# Designing an antibody Fv against a glutaredoxin family protein

The target is a glutaredoxin family protein from Wielerella bovis: MKKSSIMLFISLAMFACSSEVSYKTEDVQALAQSVKAHEITLYGTADCIYCTQAKQWLNQNQFAFTDCDINNNAQCAAQFKHHQGYGTPLIVIQRHGKQHIMRNGFDSDEFLLALQSGK

The starting Fv, numbered sequentially along each chain: VH: QVQLVQSGPEVKKPGASVKVSCKASGYTITRYDISWVRQAPGQGLEWLGWIDPRDGETNYAQKFQGRVTMTTDTSTSTASMELRSLRSDDTAVYYCARIIVLEIPAEIPYIIVIFSPWGQGTLVTVSS VL: DIQMTQSPVSLSASVGDRVTITCRASQSIGRNLNWYQQKPGRAPKLLIYYASNLLTGGPSRFSGRGSETEFSLTISSLQPEDFATYYCQQTGSEPYTFGQGTKLEIK

The predicted pose of the binder on its target:
Amino acid sequence: MKKSSIMLFISLAMFACSSEVSYKTEDVQALAQSVKAHEITLYGTADCIYCTQAKQWLNQNQFAFTDCDINNNAQCAAQFKHHQGYGTPLIVIQRHGKQHIMRNGFDSDEFLLALQSGK
Amino acid sequence: QVQLVQSGPEVKKPGASVKVSCKASGYTITRYDISWVRQAPGQGLEWLGWIDPRDGETNYAQKFQGRVTMTTDTSTSTASMELRSLRSDDTAVYYCARIIVLEIPAEIPYIIVIFSPWGQGTLVTVSS
Amino acid sequence: DIQMTQSPVSLSASVGDRVTITCRASQSIGRNLNWYQQKPGRAPKLLIYYASNLLTGGPSRFSGRGSETEFSLTISSLQPEDFATYYCQQTGSEPYTFGQGTKLEIK
């Protein structure tokens, strides 16, 4: 007749004690309202699961962006090569006269930091 | 949500070794380097070094060279730091932190280096 | 190694005060300076990066400025939740080094 309450208690304590960085949805969406589609370009392909995940995150947070399919648009393919892309998604942020390139896929924390550093 | 969750507190005698673990969640651990920083009681922050989880490359602060070993296990998304030949002045809270690098292409390319997030810390007490 | 020197080491101030904390580098680091806030019993938390960039959603009363060797963190109107220790960190050259910290006490 012994209960497993210790396992649940340990899990809750670990989460409660963690230091973390999180952004409130309203703060992210307020930032998104200030960003134009031409300031964010995602280079990808139709069958790229990480591209789909990146676009899903951008859409959920109301970011406008340019979707540049490198298999179906020769100008997009040339731009991808110009940015020395070697995998998809490649994300280019052009904002406030600065450029940031995410060559190793999409990460939302890096993306938000890049948007702020451009001011 | 990105988190770094560290192993529990340790009590050690002088001359022993300690290994602190740091489990990453909410991102792929091989994407960014992990740094280790310590804080002695009532003192400031001291950088120990970093590890690149992709290939295991490390860079240790000179003070810890020869006493510290950093490793990663990508299958468990865990970084670890081992400090050997412990002394009482190694008593500190040990933190892991993720290193984010912003790449800025320009005439002379440069980077911006950011430690975020940090683990909750692991108290290591060294006493006889 | 690049030495980072903060001043003051400790500061008492009232709610609503304007507070400035300074950080000096022993050699030029460009704008490669971050500010962290640490509350008792907690990990440091990134507040400002690259001398002047406030995190998305960060309190607008915090601002950073400076370049090369001289940097400052300003709180324009001190709030009770700003009781903490503040650290600067240089990221211009390894080893990455921190200032010794500034303990901000309310009242």
């Amino acid at each position: 007749m012994k209960k497993s309450s210790i396992m649940l208690f340990i899990s809750l304590a670990m989460f409660a004690c963690s230091s973390e960085v999180s952004y409130k949805t309203e703060d992210v969406q307020a930032l998104a309202q200030s960003v134009k589609a031409h300031e964010i370009t995602l280079y990808g392909t139709a069958d790229c699961i990480y591209c789909t995940q990146a676009k899903q995150w951008l859409n959920q947070n109301q970011f406008a962006f340019t979707d540049c399919d490198i298999n179906n648009n020769a100008q997009c393919a040339a731009q991808f090569k110009h940015h020395q892309g070697y995998g998809t998604p490649l994300i280019v942020i052009q904002r406030h006269g600065k450029q940031h390139i995410m060559r190793n896929g999409f990460d939302s924390d890096e993306f938000l930091l890049a948007l702020q550093s451009g001011k | 949500q990105v988190q770094l969750v560290q192993s529990g507190p340790e009590v050690k005698k002088p001359g022993a070794s300690v290994k602190v673990s740091c489990k990453a969640s909410g991102y792929t651990i091989t994407r960014y380097d992990i740094s280790w920083v310590r804080q002695a009681p009532g003192q400031g922050l001291e950088w120990l070094g970093w590890i690149d989880p992709r290939d295991g490359e490390t860079n240790y602060a000179q003070k810890f060279q020869g006493r510290v070993t950093m490793t990663t296990d990508t299958s468990t998304s865990t970084a670890s730091m081992e400090l050997r030949s412990l002394r009482s002045d190694d008593t500190a809270v040990y933190y892991c932190a993720r290193i984010i690098v912003l790449e800025i292409p320009a005439e002379i390319p440069y980077i911006i280096v950011i430690f975020s997030p940090w683990g909750q810390g692991t108290l290591v007490t060294v006493s006889s | 190694d690049i030495q980072m020197t903060q001043s003051p080491v400790s500061l008492s101030a009232s709610v609503g005060d304007r507070v400035t904390i300074t950080c000096r580098a022993s050699q030029s680091i460009g704008r490669n300076l971050n500010w962290y806030q640490q509350k008792p019993g907690r990990a440091p938390k990134l507040l400002i990066y690259y001398a002047s960039n406030l995190l998305t959603g960060g309190p607008s009363r915090f601002s950073g400025r400076g370049s090369e060797t001289e940097f400052s963190l300003t709180i324009s109107s001190l709030q009770p939740e700003d009781f903490a220790t503040y650290y600067c960190q240089q990221t211009g050259s390894e080893p990455y080094t921190f200032g010794q910290g500034t303990k901000l006490e309310i009242k």

Every structure and binding change here is a computer prediction, not a laboratory measurement.

## 1. Heavy Y110N

Q: What happens when heavy Y110N replaces a CDR-H3 aromatic ring with a small amide?

A: The substitution is computed to be favorable, and this variant becomes the parent, the design on which the next is built. The tyrosine only grazes target K98, and the asparagine makes no lasting contact. Removing the ring may free the loop to settle, since heavy I104 now rests against target K98 and heavy E107 forms a salt bridge with it.

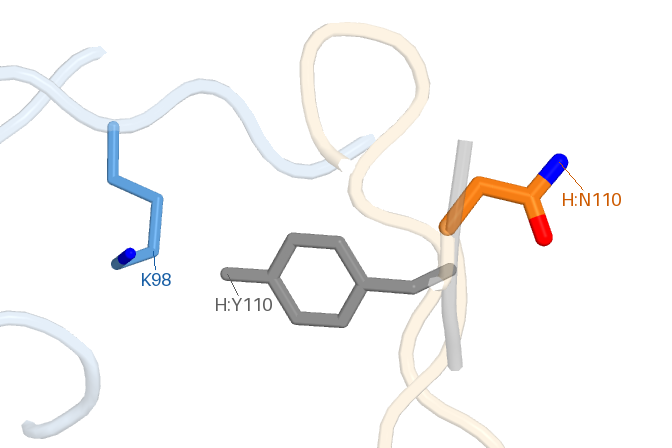
Heavy Y110N beside target K98, with the old side chain gray, the new one orange and the target blue. Dashes in these pictures mark polar contacts in a single prediction; the description keeps to bonds found in a majority of the models.

## 2. Heavy V101L + light Y49E

Q: How does heavy V101L + light Y49E fare, enlarging a CDR-H3 residue and putting an acid in the light framework?

A: It is far inferior by the score. In the parent, heavy V101 hardly reaches target E110, while light Y49 lies against target L113 and S117 and hydrogen-bonds to the L113 backbone. The variant cannot be placed reliably. Glutamate probably suits that leucine surface poorly, though either substitution could contribute.

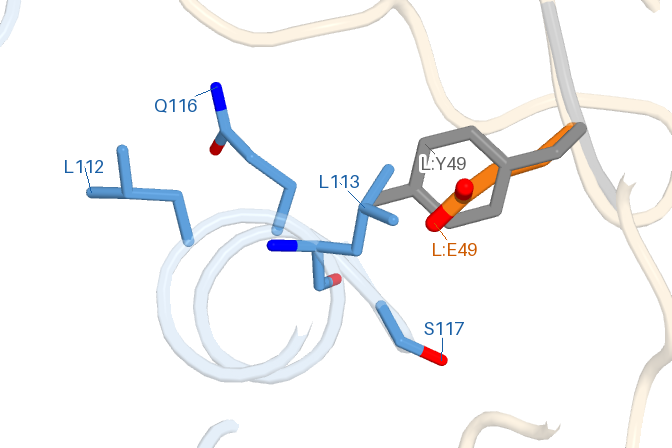
Light Y49E, overlaid on the parent's pose, near target L113 and S117.

## 3. Heavy R31Y + Y32L

Q: What follows from changing two CDR-H1 neighbors, heavy R31Y + Y32L?

A: The pair is computed to be strongly unfavorable. Heavy R31 normally hydrogen-bonds to the backbone of target N104 and G105 and pairs with target E110. Heavy Y32 touches target D107 and hydrogen-bonds to E110. No dependable pose emerges, plausibly because E110 loses both polar partners.

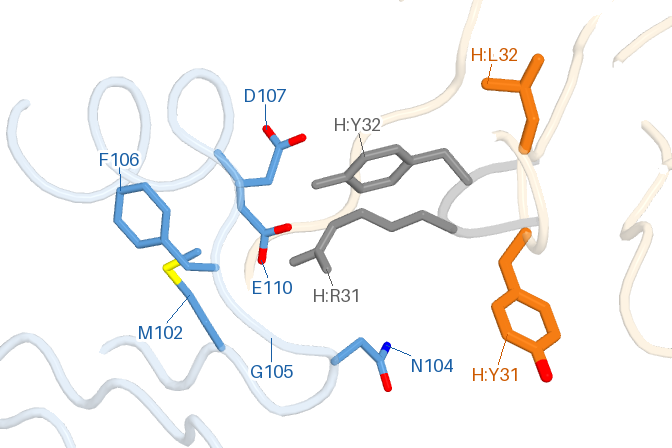
Heavy R31Y + Y32L, overlaid on the parent's pose, near target N104, G105, D107 and E110.

## 4. Heavy R31Y + I104T

Q: And heavy R31Y + I104T, where the second substitution lies in CDR-H3?

A: This is inferior by the score. Heavy Y31 still touches target N104 but lacks arginine's hydrogen bonds and salt bridge. Heavy I104 sits against target K98 and H100, whereas the smaller threonine only brushes K98 and Q99. The pose shifts, and either loss could be responsible.

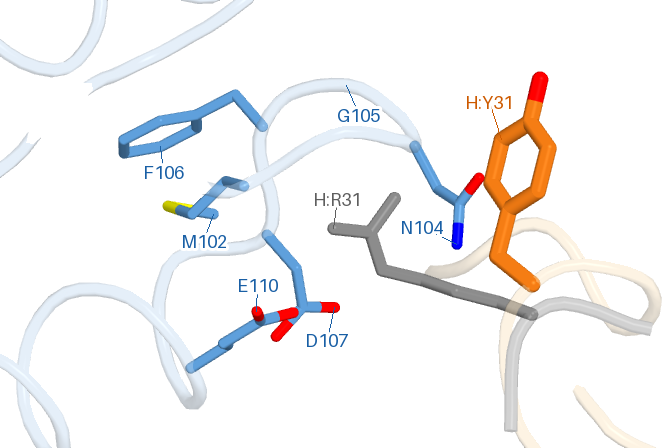
Heavy R31Y near target N104, G105, D107 and E110.

## 5. Heavy R98K + I114L + light Y50L

Q: What comes of heavy R98K + I114L + light Y50L, spanning CDR-H3 and CDR-L2?

A: The score puts it far below the parent. There, heavy R98 forms a salt bridge with target D109, heavy I114 meets target L113, and light Y50 skims target K98 and S117. The variant's placement is uncertain. Lysine keeps the charge but may miss arginine's reach and forked tip.

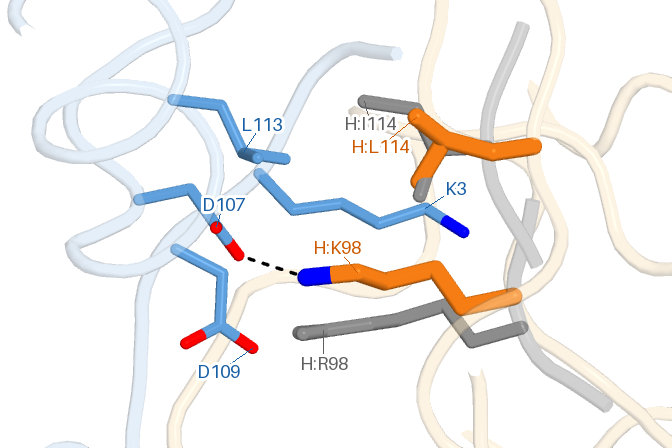
Heavy R98K + I114L near target D107, D109 and L113.

## 6. Heavy I104L + E107D

Q: In CDR-H3, heavy I104L + E107D moves a branch point and shortens an acid. What is the effect?

A: It is computed to be about neutral, so the parent stays. Heavy L104 keeps isoleucine's contact with target H100 but not with K98, and heavy D107 preserves the salt bridge to target K98. That charge pair appears to tolerate either acid.

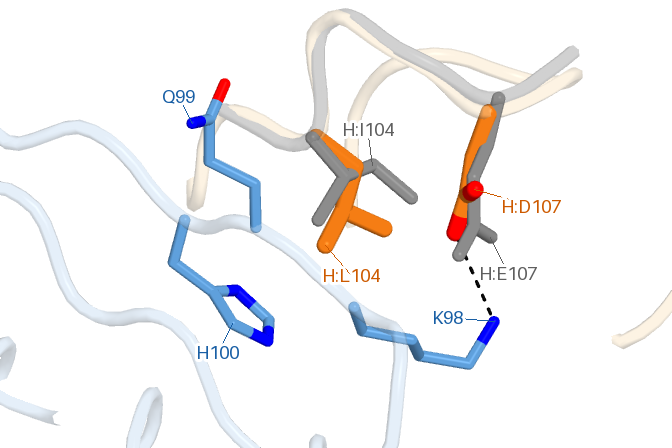
Heavy I104L + E107D near target K98, Q99 and H100.

## 7. Heavy Y27V + Y32F

Q: Suppose two CDR-H1 tyrosines are replaced, as heavy Y27V + Y32F. What then?

A: The variant is markedly inferior by the score. No reliable pose is found. Phenylalanine retains the ring of heavy Y32 but lacks the hydroxyl that bonds to target E110, a likely cost. Heavy Y27 has no stable target contact, yet it might support the loop's shape.

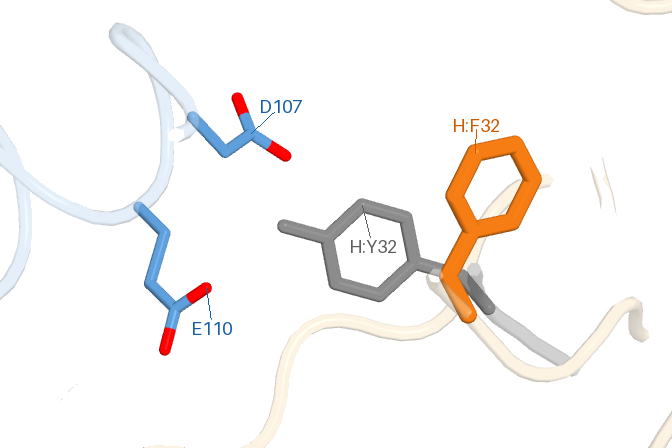
Heavy Y32F near target D107 and E110.

## 8. Heavy Y32S + I100L + light L54F

Q: Where does heavy Y32S + I100L + light L54F land, altering CDR-H1, CDR-H3 and CDR-L2?

A: It is computed to be very unfavorable, with no trustworthy placement. Serine cannot match tyrosine's reach toward target D107 and E110, and leucine may disturb the fit of heavy I100 against target E110 and L113. Light L54 has only a glancing contact, with target Q116, to lose.

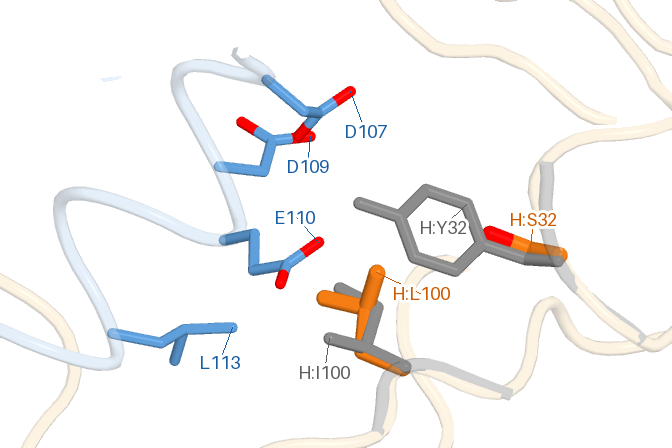
Heavy Y32S + I100L, overlaid on the parent's pose, near target D107, E110 and L113.

## 9. Heavy P105I + light N53T + L55R

Q: What about heavy P105I + light N53T + L55R, removing a CDR-H3 proline and adding charge to CDR-L2?

A: The variant is superior by the score, and all three substitutions carry forward. Heavy P105 touches target I101, whereas isoleucine, with the backbone NH that proline lacks, makes a main-chain hydrogen bond with target Q99. Light position 53 moves from target S117 to Q116. Light R55 replaces leucine's faint contacts by lying against target Y23 and bonding to the target S22 backbone. Both new bonds plausibly help.

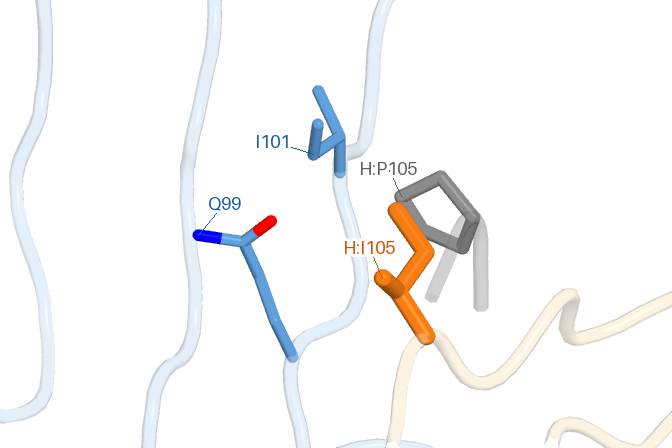
Heavy P105I near target Q99 and I101.

## 10. Heavy Y32N + I104T

Q: How do smaller polar residues in CDR-H1 and CDR-H3, heavy Y32N + I104T, compare?

A: They are much inferior by the score. The parent sets heavy Y32 against target D107 and E110, and heavy I104 against target K98; the variant has no clear pose. Leucine, phenylalanine, serine and asparagine at heavy 32 all accompany large losses, suggesting that ring and hydroxyl both matter, though none is tested alone.

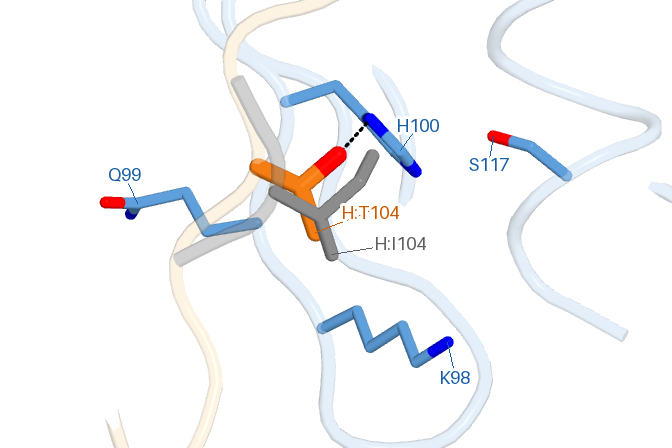
Heavy I104T near target K98, Q99 and H100.

## 11. Heavy I105L + A106G + light R55K

Q: What does heavy I105L + A106G + light R55K do in CDR-H3 and CDR-L2?

A: It is computed to be unfavorable. Heavy L105 keeps the main-chain bond to target Q99 but loses the packing. Glycine at heavy 106 removes the methyl that meets target K98. Light K55 stays on target Y23 without bonding to S22. These small losses probably add up.

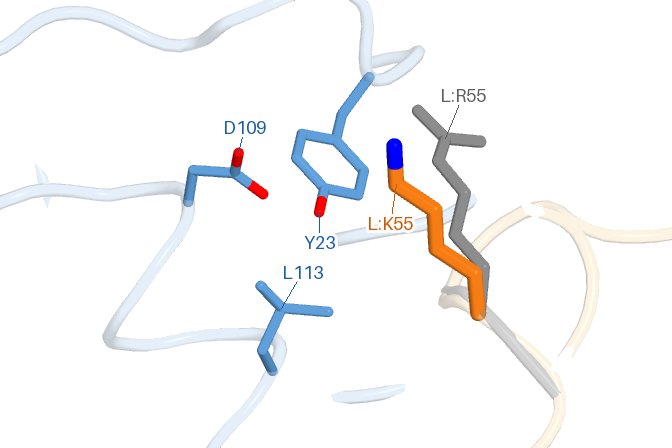
Light R55K near target Y23, D109 and L113, with the parent overlaid on the new pose.

## 12. Heavy S116D + light Y49H + L54F

Q: Take heavy S116D + light Y49H + L54F, in CDR-H3, the light framework and CDR-L2. Which way does it go?

A: By the score it is far inferior. The pose moves, and heavy D116 loses serine's hydrogen bond to target D109, perhaps through repulsion between acids. Light H49 bonds to target S117 instead of holding L113, and light F54 loses a backbone hydrogen bond to target Q116.

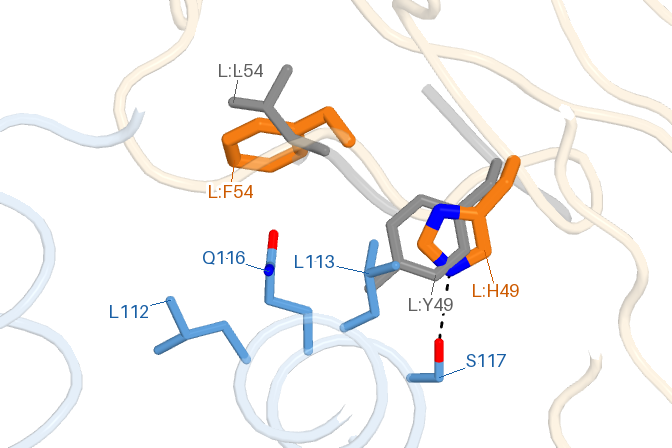
Light Y49H + L54F near target L113, Q116 and S117.

## 13. Heavy R98H

Q: What results from heavy R98H alone, at the base of CDR-H3?

A: The substitution is computed to be severely unfavorable. Arginine in this parent bridges both target D107 and D109. Histidine, shorter and mostly uncharged, presumably cannot satisfy that acidic pair, and the prediction settles on no firm pose.

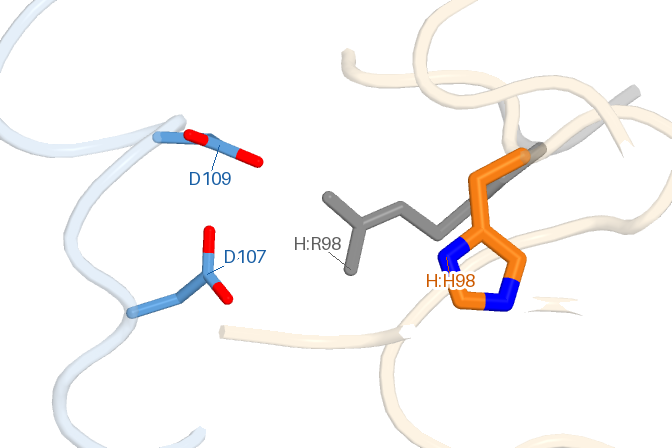
Heavy R98H near target D107 and D109.

## 14. Heavy I104F + S116L

Q: And if heavy I104F + S116L adds hydrophobic bulk to CDR-H3?

A: The pair is computed to be favorable and joins the parent. Heavy F104 extends isoleucine's contact with target K98 to H100, A114 and S117. Heavy L116 trades a hydrogen bond to target D109 for packing against D109 and L113. Broader surface coverage may explain the gain, although light R55 also picks up a salt bridge to target E20.

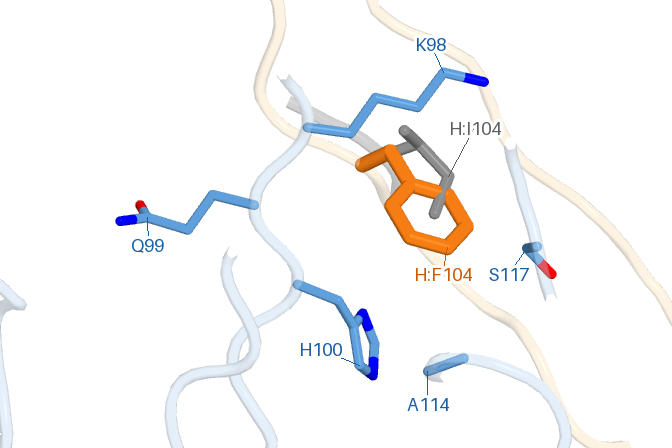
Heavy I104F near target K98, H100, A114 and S117.

## 15. Heavy L102F

Q: How does another CDR-H3 ring, heavy L102F, perform?

A: It is inferior by the score. Phenylalanine keeps leucine's contacts with target H100, L113 and A114 and adds E110. However, heavy F104 loses target A114, and heavy A106 loses target K98. The larger side chain may crowd its neighbors.

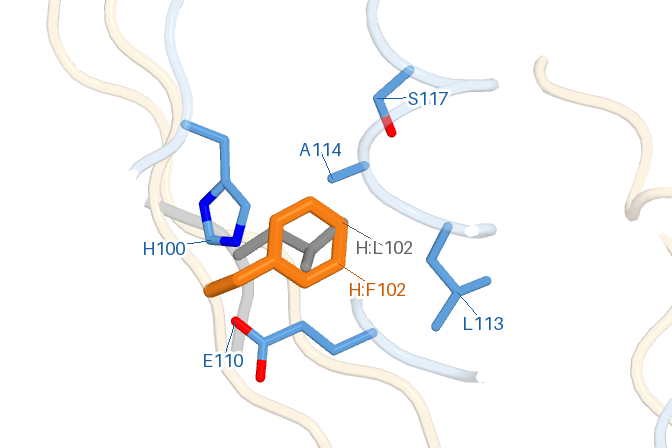
Heavy L102F near target H100, E110, L113 and A114.

## 16. Heavy F104E + L116S + light Y49Q

Q: What if heavy F104E + L116S + light Y49Q makes CDR-H3 and the light framework more polar?

A: The combination is computed to be highly unfavorable. Heavy E104 gains a salt bridge to target K98 and a hydrogen bond to S117, but leaves A114. Heavy S116 bonds to target D109 again, and light Q49 keeps the bond to the target L113 backbone, yet neither packs against L113. The polar bonds apparently cannot repay the lost hydrophobic contact.

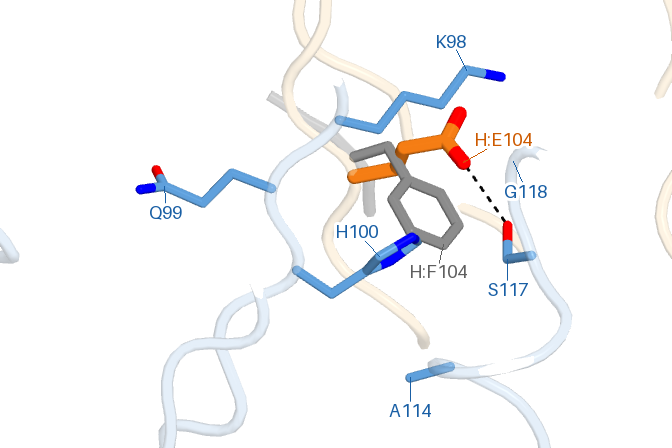
Heavy F104E near target K98, H100, A114 and S117.

## 17. Heavy R31N + I114V

Q: What is the verdict on heavy R31N + I114V, shortening residues in CDR-H1 and CDR-H3?

A: It is superior by the score, and both substitutions are kept. Like the arginine in this parent, heavy N31 touches target N104 and bonds to its backbone. Heavy V114 retains the contact with target L113. These unchanged contacts do not explain the gain.

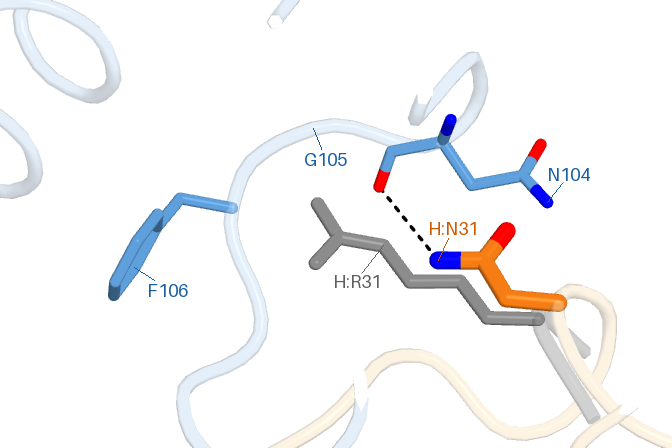
Heavy R31N near target N104, G105 and F106.

## What the predictions favor

The best design is variant 17, far superior to the start by the score and modelled with a confident interface. It carries heavy R31N + I104F + P105I + Y110N + I114V + S116L and light N53T + L55R.

Its sequence: VH: QVQLVQSGPEVKKPGASVKVSCKASGYTITNYDISWVRQAPGQGLEWLGWIDPRDGETNYAQKFQGRVTMTTDTSTSTASMELRSLRSDDTAVYYCARIIVLEFIAEIPNIIVVFLPWGQGTLVTVSS VL: DIQMTQSPVSLSASVGDRVTITCRASQSIGRNLNWYQQKPGRAPKLLIYYASTLRTGGPSRFSGRGSETEFSLTISSLQPEDFATYYCQQTGSEPYTFGQGTKLEIK

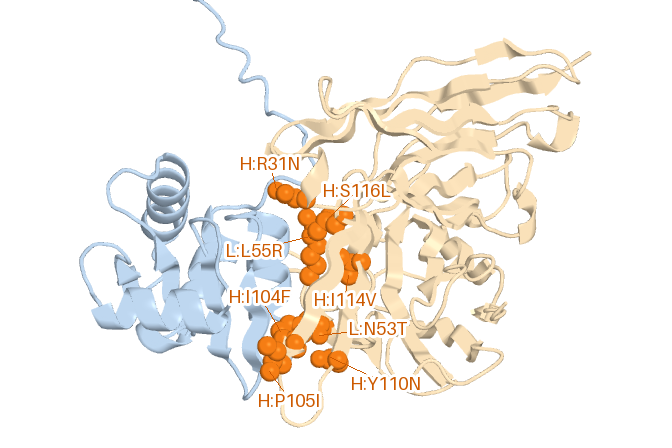
The whole final complex, target pale blue and binder pale orange, with side chains that differ from the start as orange spheres.

At the target's acidic patch of D107, D109 and E110, the predictions favor arginine at heavy 98 and, less directly, tyrosine at heavy 32. Around the helix bearing target L113, they favor tyrosine at light 49 and aliphatic side chains at heavy 100, 102, 114 and 116. Phenylalanine at heavy 104 spans that helix and the neighboring target strand.

Toward the edges, the favored design uses hydrogen bonds: the heavy I105 backbone to target Q99, heavy N31 to target N104, and light R55 to target Y23.

Single substitutions argue against histidine at heavy 98 and phenylalanine at heavy 102. Combined variants suggest that predicted binding also suffers from replacing heavy Y32 or light Y49, placing an acid opposite target D109, or trading the hydrophobic cover of target L113 for polar contacts.